Scientist: The starting design is a 70-residue minibinder against an antibiotic biosynthesis monooxygenase family protein from an unclassified Frankia.

The target is: MLAVMRLRVPVGEAEAFRERAERVLAALAGERGYRWARLGRAVDDSGLWVITSEWDGAGAWRRAVSAFAVRLELTPLMVYAVDEPGAFEVLLAHDGVAGAVRRASDLA

The starting binder is: MLDEIRRLVKRDPKEAFAVITRRVDEILAQGGKSDEDQAELRALVDLRFDAAERMGVGRHLLAEIYANLQ

Here is the predicted structure of the unmutated complex.
Amino acid sequence: MLAVMRLRVPVGEAEAFRERAERVLAALAGERGYRWARLGRAVDDSGLWVITSEWDGAGAWRRAVSAFAVRLELTPLMVYAVDEPGAFEVLLAHDGVAGAVRRASDLA
Amino acid sequence: MLDEIRRLVKRDPKEAFAVITRRVDEILAQGGKSDEDQAELRALVDLRFDAAERMGVGRHLLAEIYANLQ
């Protein structure tokens, strides 16, 4: 499962947002099924951010985002969320060292 | 105090969301570890979700959380 949250953040709020996003990533990292996460900002749009993470499946993501420790930090960021689907199956992964790994679809 | 916030969630959910977020951050800054603090934090987090739903923000994330919290 690949979770993607796009966030529109006003420039004057960027520092406070970054501090909370760091705590969000730390909270996500404590949950079962966590693989990795990234905080990014669009190179050509300084108000557009992304929090992306990978999980062992849709169930792991759902449980993680529902955990109290995650909700405590993540919910405040919902005001910035771009209204787009953010939960994706990982059907193919390519590691620069290990190469391509196909993964079975949970949805068909 | 929670009763006033509950009324605010219905009247002005955007303001309630901001007020709740400030209160949560205050409790955590003061330690937030007592049973009373934890009970307040859980109530505030639930009210903030209600406010977010009324505001229409983060609906894809809310759907994931509601599906699991059932």
């Amino acid at each position: 499962m690949l979770a993607v949250m796009r966030l529109r953040v006003p420039v004057g709020e960027a520092e406070a947002f970054r501090e909370r996003a760091e705590r969000v990533l730390a909270a996500l990292a404590g949950e079962r099924g966590y693989r990795w996460a990234r905080l990014g900002r669009a190179v050509d749009d300084s108000g557009l951010w992304v929090i992306t993470s990978e999980w062992d499946g849709a169930g792991a993501w759902r449980r993680a985002v529902s955990a109290f420790a995650v909700r405590l930090e993540l919910t405040p960021l919902m005001v910035y969320a771009v209204d787009e689907p953010g939960a994706f199956e990982v059907l193919l992964a390519h590691d620069g060292v290990a190469g391509a790994v196909r993964r079975a679809s949970d949805l068909a | 105090m929670l009763d006033e916030i509950r009324r605010l969630v219905k009247r002005d959910p955007k303001e309630a969301f901001a007020v709740i977020t400030r209160r949560v951050d205050e409790i955590l800054a003061q330690g937030g570890k007592s049973d009373e603090d934890q009970a307040e934090l859980r109530a505030l987090v639930d009210l903030r979700f209600d406010a977010a739903e009324r505001m229409g923000v983060g609906r894809h994330l809310l759907a994931e959380i509601y599906a699991n919290l059932q």

How does it sit?

Colleague: Binder helix 2 lies against target L72, T75, P76 and V79, with a salt bridge to R20. Helix 3 covers target F68 and R71 and reaches M78. Helix 4 tucks its L61 among hydrophobic target residues, while its polar side chains meet target R62, S66 and D83. These structures and every verdict on binding are computed predictions, not measurements.

Scientist: What does L69T do in binder helix 4?

Colleague: The modelled interface stays about the same. Leucine only grazes target S66 and R71, and the smaller threonine makes no lasting contact, so there seems little to lose. The starting design remains the running best.

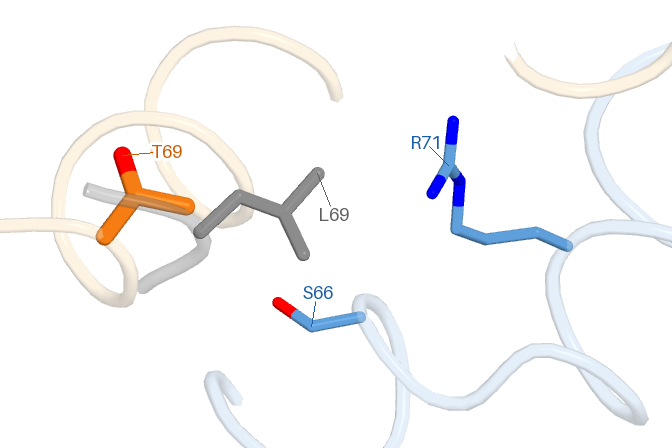
L69T beside target S66 and R71, with the old side chain gray, the new one orange and target residues blue. These views use one predicted model apiece and draw its polar contacts as dashes; the text follows the consensus of the predictions, so the two can differ.

Scientist: And L69K, at the same position?

Colleague: Expected affinity again hardly moves. Lysine finds no steady partner on the target. Binder A67 gains contact with target R62 while binder I65 loses target S66, and the mutation is not kept.

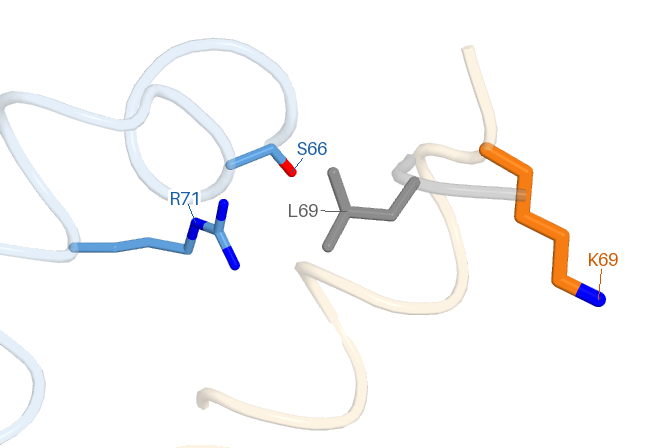
L69K with target S66 and R71.

Scientist: How does T21W fare in helix 2?

Colleague: It is expected to reduce affinity, so threonine stays. Both side chains rest against target P76, so the contacts don't explain the loss. The bulky indole may simply be hard to accommodate.

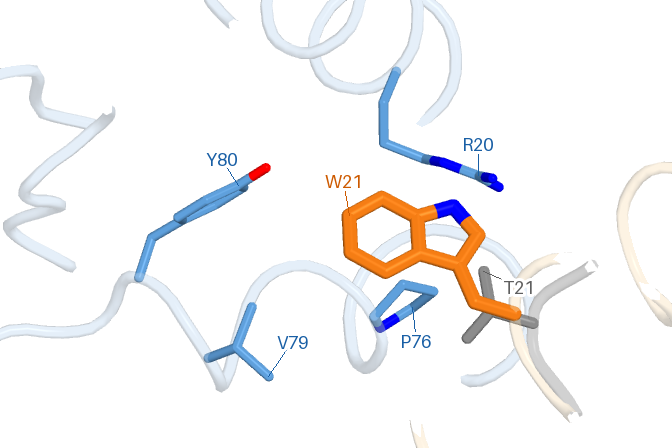
T21W with target R20, P76, V79 and Y80.

Scientist: What about F17W in helix 2 together with D46Y in helix 3?

Colleague: The modelled interface deteriorates, and both are dropped. Tryptophan keeps phenylalanine's contacts with target T75, P76 and V79 and adds M78. Tyrosine gives up aspartate's salt bridge to target R71 and finds no stable replacement. Losing that charge pair is a plausible cause, but this candidate cannot separate the mutations.

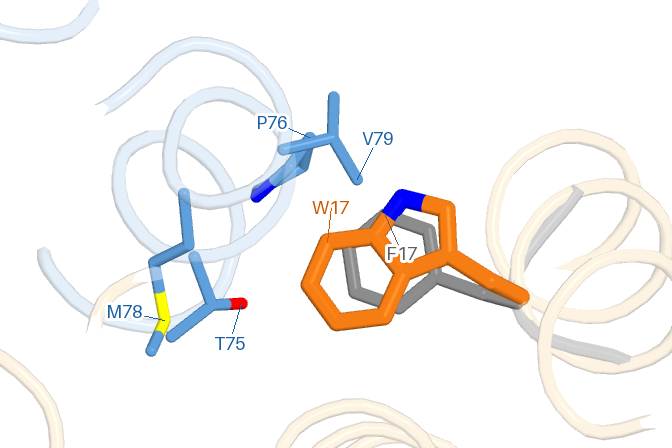
F17W with target T75, P76, M78 and V79.

Scientist: What happens with D25A in helix 2?

Colleague: Predicted affinity is roughly unchanged, and aspartate stays. Alanine removes the salt bridge to target R20, which suggests that this pairing is dispensable here. Salt bridges often add little net stability, because both charges also interact well with water.

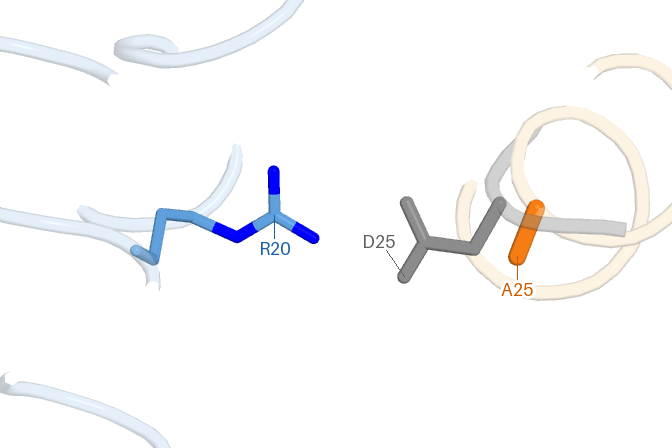
D25A with target R20.

Scientist: And H60A in helix 4?

Colleague: The modelled interface holds about level, leaving the running best as it is. Histidine hydrogen-bonds to target D83 and lies along the D83, E84 and P85 loop, which alanine merely brushes. Binder R59 exchanges its salbutt-free pairing with target D83, a salt bridge, for a backbone hydrogen bond, so local rearrangement may compensate.

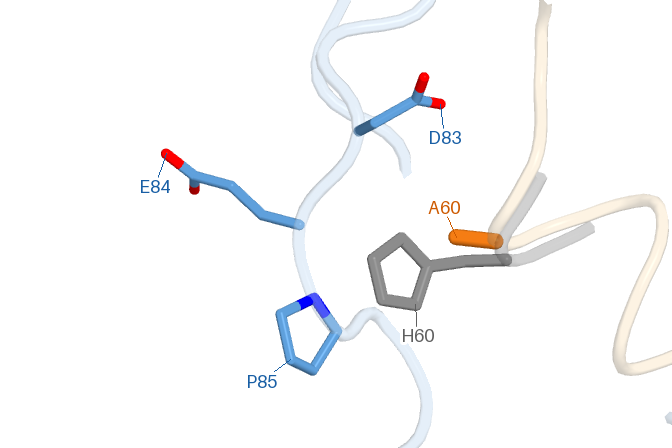
H60A with target D83, E84 and P85.

Scientist: What does R48Q do in helix 3?

Colleague: The modelled interface improves, and this candidate becomes the running best. Glutamine stays against target T75 and P76 but lacks arginine's hydrogen bond to the backbone of target L72, so the contacts offer no clear reason. Perhaps a shorter, neutral side chain is easier to bury beside this largely nonpolar patch.

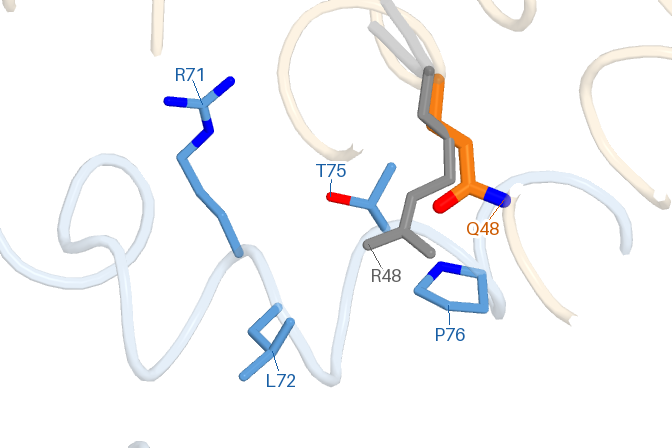
R48Q with target R71, L72, T75 and P76.

Scientist: With Q48 in the binder, how do D25T and L28N fare in helix 2?

Colleague: Together they are expected to reduce affinity, and neither is kept. Threonine replaces the salt bridge to target R20 with a hydrogen bond, and asparagine takes leucine's place against target L72. A polar amide may suit that hydrophobic neighbour poorly. The earlier tolerance of D25A points toward L28N, without isolating it.

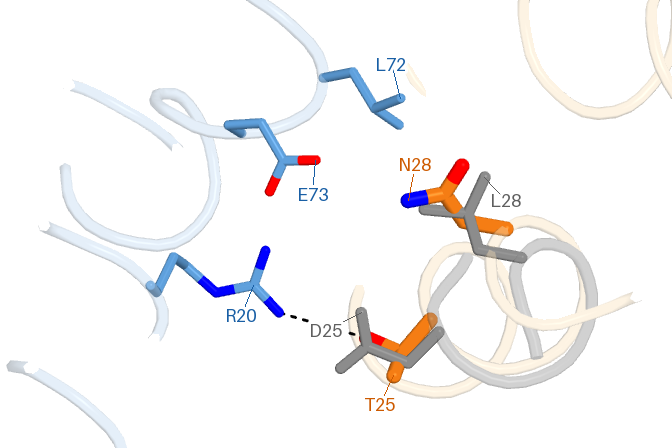
L28N and D25T with target R20, L72 and E73.

Scientist: What about F17L in helix 2?

Colleague: The modelled interface deteriorates. In the running best, phenylalanine sits against target P76 and V79, whereas leucine only just reaches V79. The ring's reach and broad face probably help cover this patch, and binder F17 stays.

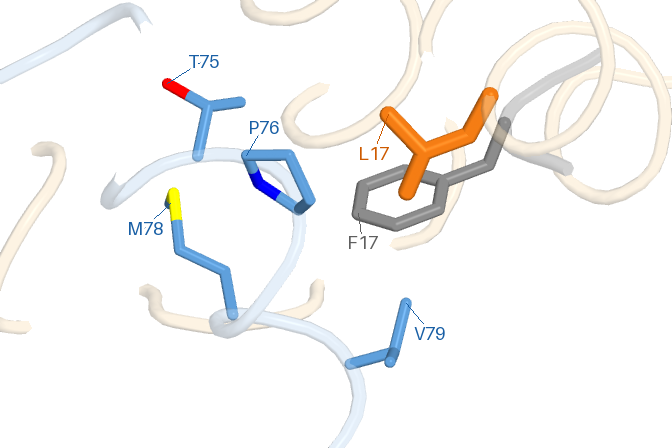
F17L with target T75, P76, M78 and V79.

Scientist: And M1P at the binder's N terminus, with L28K in helix 2?

Colleague: This pair is expected to enhance affinity, and both join Q48 in the running best. Position 1 has no steady target contact before or after. Lysine trades leucine's contact with target L72 for a salt bridge to target E73, although it also approaches the positive target R23. The new bridge is the likelier explanation, but a contribution from proline cannot be excluded.

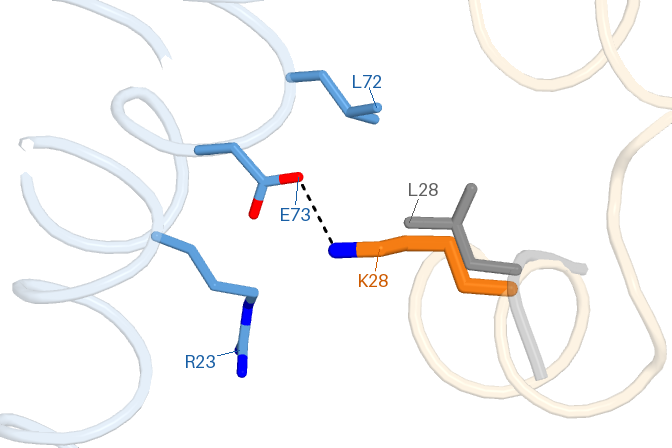
L28K with target R23, L72 and E73.

Scientist: What comes of F49L in helix 3?

Colleague: The modelled interface improves, so leucine is carried forward. Phenylalanine touches target R71, T75 and M78, and leucine retains only T75. Meanwhile binder I65 and L69 settle against target S66. The smaller side chain may let helix 4 seat more closely there, though binder E64 loses some contact with target R62 and binder R42 nears the like-charged target R71.

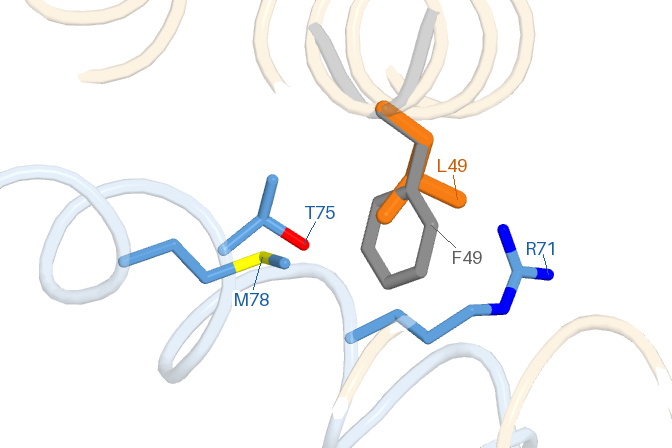
F49L with target R71, T75 and M78.

Scientist: On that background, what does L69F do in helix 4?

Colleague: Little changes in expected affinity, and leucine stays. It now rests against target S66 and R71, which phenylalanine only skims. As with threonine and lysine earlier, this position near the binder's end appears tolerant.

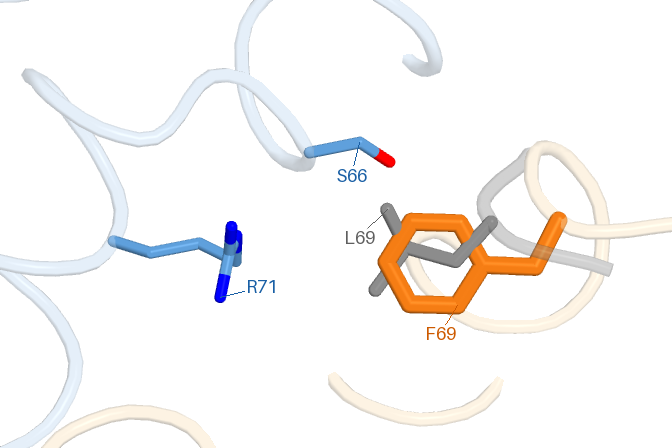
L69F with target S66 and R71.

Scientist: How about its neighbour, with N68D?

Colleague: The modelled interface is much the same, so asparagine is retained. Aspartate preserves the hydrogen bond to target S66 and the contacts with R62 and R63. Its negative charge might seem suited to those arginines, but no salt bridge appears.

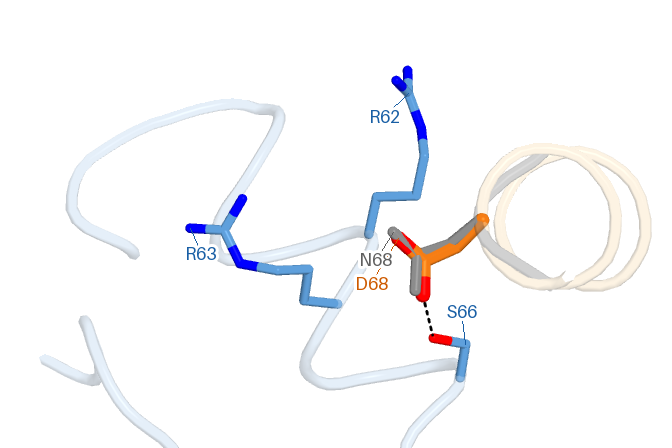
N68D with target R62, R63 and S66.

Scientist: And E64A, also in helix 4?

Colleague: Predicted affinity stays about level, and the mutation is not adopted. Glutamate lies against target W61 and forms a salt bridge with R62, while alanine makes only glancing contact with those residues and target V65. This bridge, too, seems to contribute little on balance.

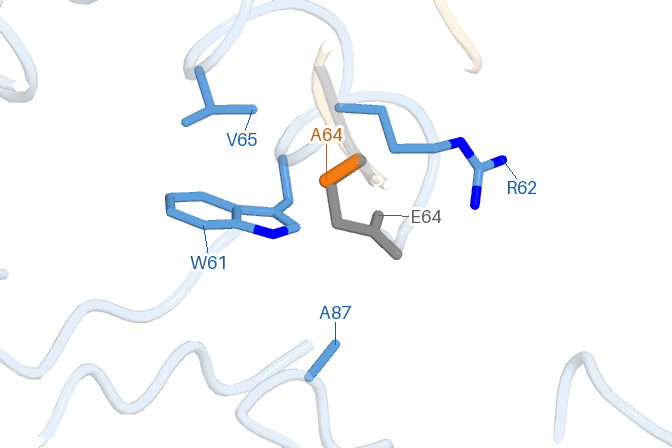
E64A with target W61, R62, V65 and A87.

Scientist: What happens with Q38A in helix 3 and H60K in helix 4?

Colleague: The combination is expected to reduce affinity and is set aside. Alanine loses glutamine's faint contact with target F68. Lysine still lies along target D83, E84 and P85, with the hydrogen bond to D83 now involving backbone. Binder A52 loses target M78, and binder L61 loses target V65 and L74, but the same losses accompany the neutral N68D. The cause is therefore unclear, and neither mutation can be singled out.

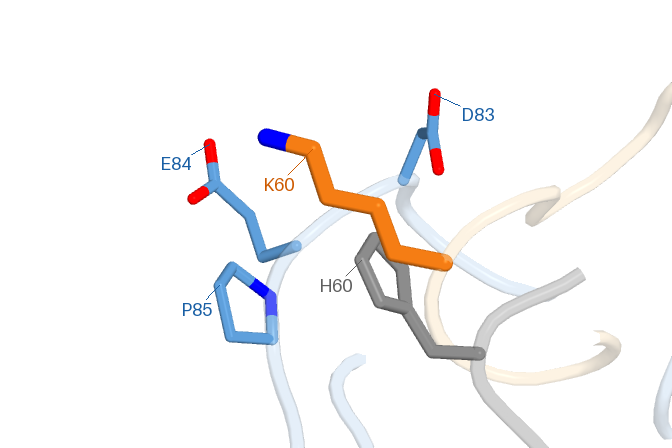
H60K with target D83, E84 and P85.

Scientist: What does N68S do in helix 4?

Colleague: It leaves the modelled interface about where it is, and the running best stands. Serine loses asparagine's contact with target R63 but still touches R62 and hydrogen-bonds to S66. A small polar side chain seems sufficient here.

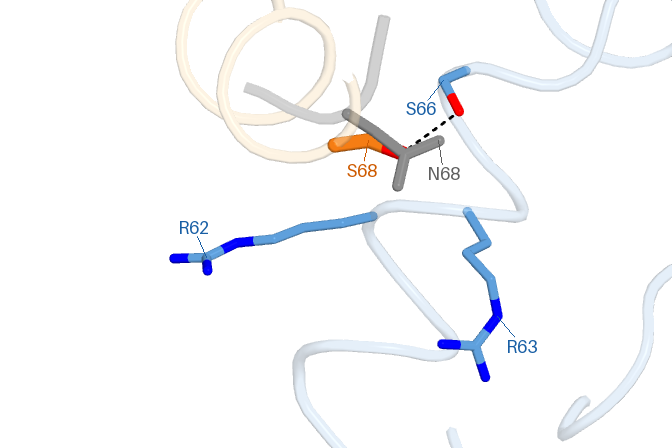
N68S with target R62, R63 and S66.

Scientist: Which design is best overall?

Colleague: The one carrying M1P, L28K, R48Q and F49L. Its modelled interface improves greatly on the start and is predicted with confidence.

Its sequence is: PLDEIRRLVKRDPKEAFAVITRRVDEIKAQGGKSDEDQAELRALVDLQLDAAERMGVGRHLLAEIYANLQ

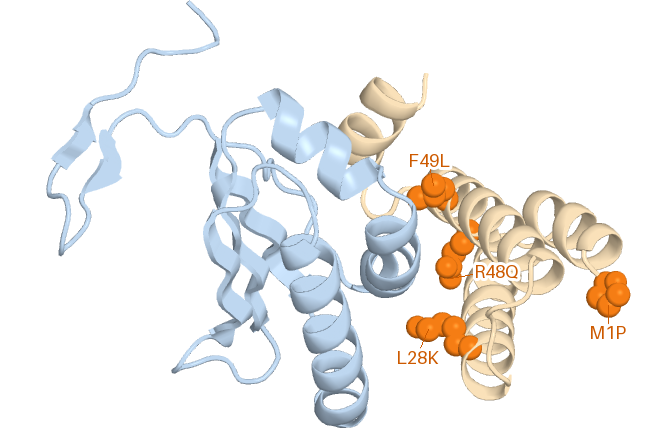
The whole final complex, with the target pale blue, the binder pale orange and side chains that differ from the start as orange spheres.

Scientist: So what does this target want from a binder?

Colleague: The predictions favor carefully sized side chains over target T75, P76 and V79: phenylalanine at binder position 17, neutral glutamine at 48 and leucine at 49. They also favor lysine at binder 28, near target E73, though that evidence comes paired with M1P.

Binder V45, A52, V57, L61, L62 and I65 supply further hydrophobic contact across target W61, V65, F68, L74 and M78, but no candidate varies them, so their importance is inferred from the structure. Binder D46, paired with target R71, is prudent to keep. Binder 25, 60 and 64 each tolerate alanine, 69 accepts varied side chains, and 68 accepts small polar ones that keep the hydrogen bond to target S66.

In the binder, the predictions argue against tryptophan at 21, leucine at 17, and the pairs F17W with D46Y, D25T with L28N, and Q38A with H60K. Around target T75 and P76, they favor fit over bulk: keep the binder's ring at 17, with more modest side chains at 21, 48 and 49.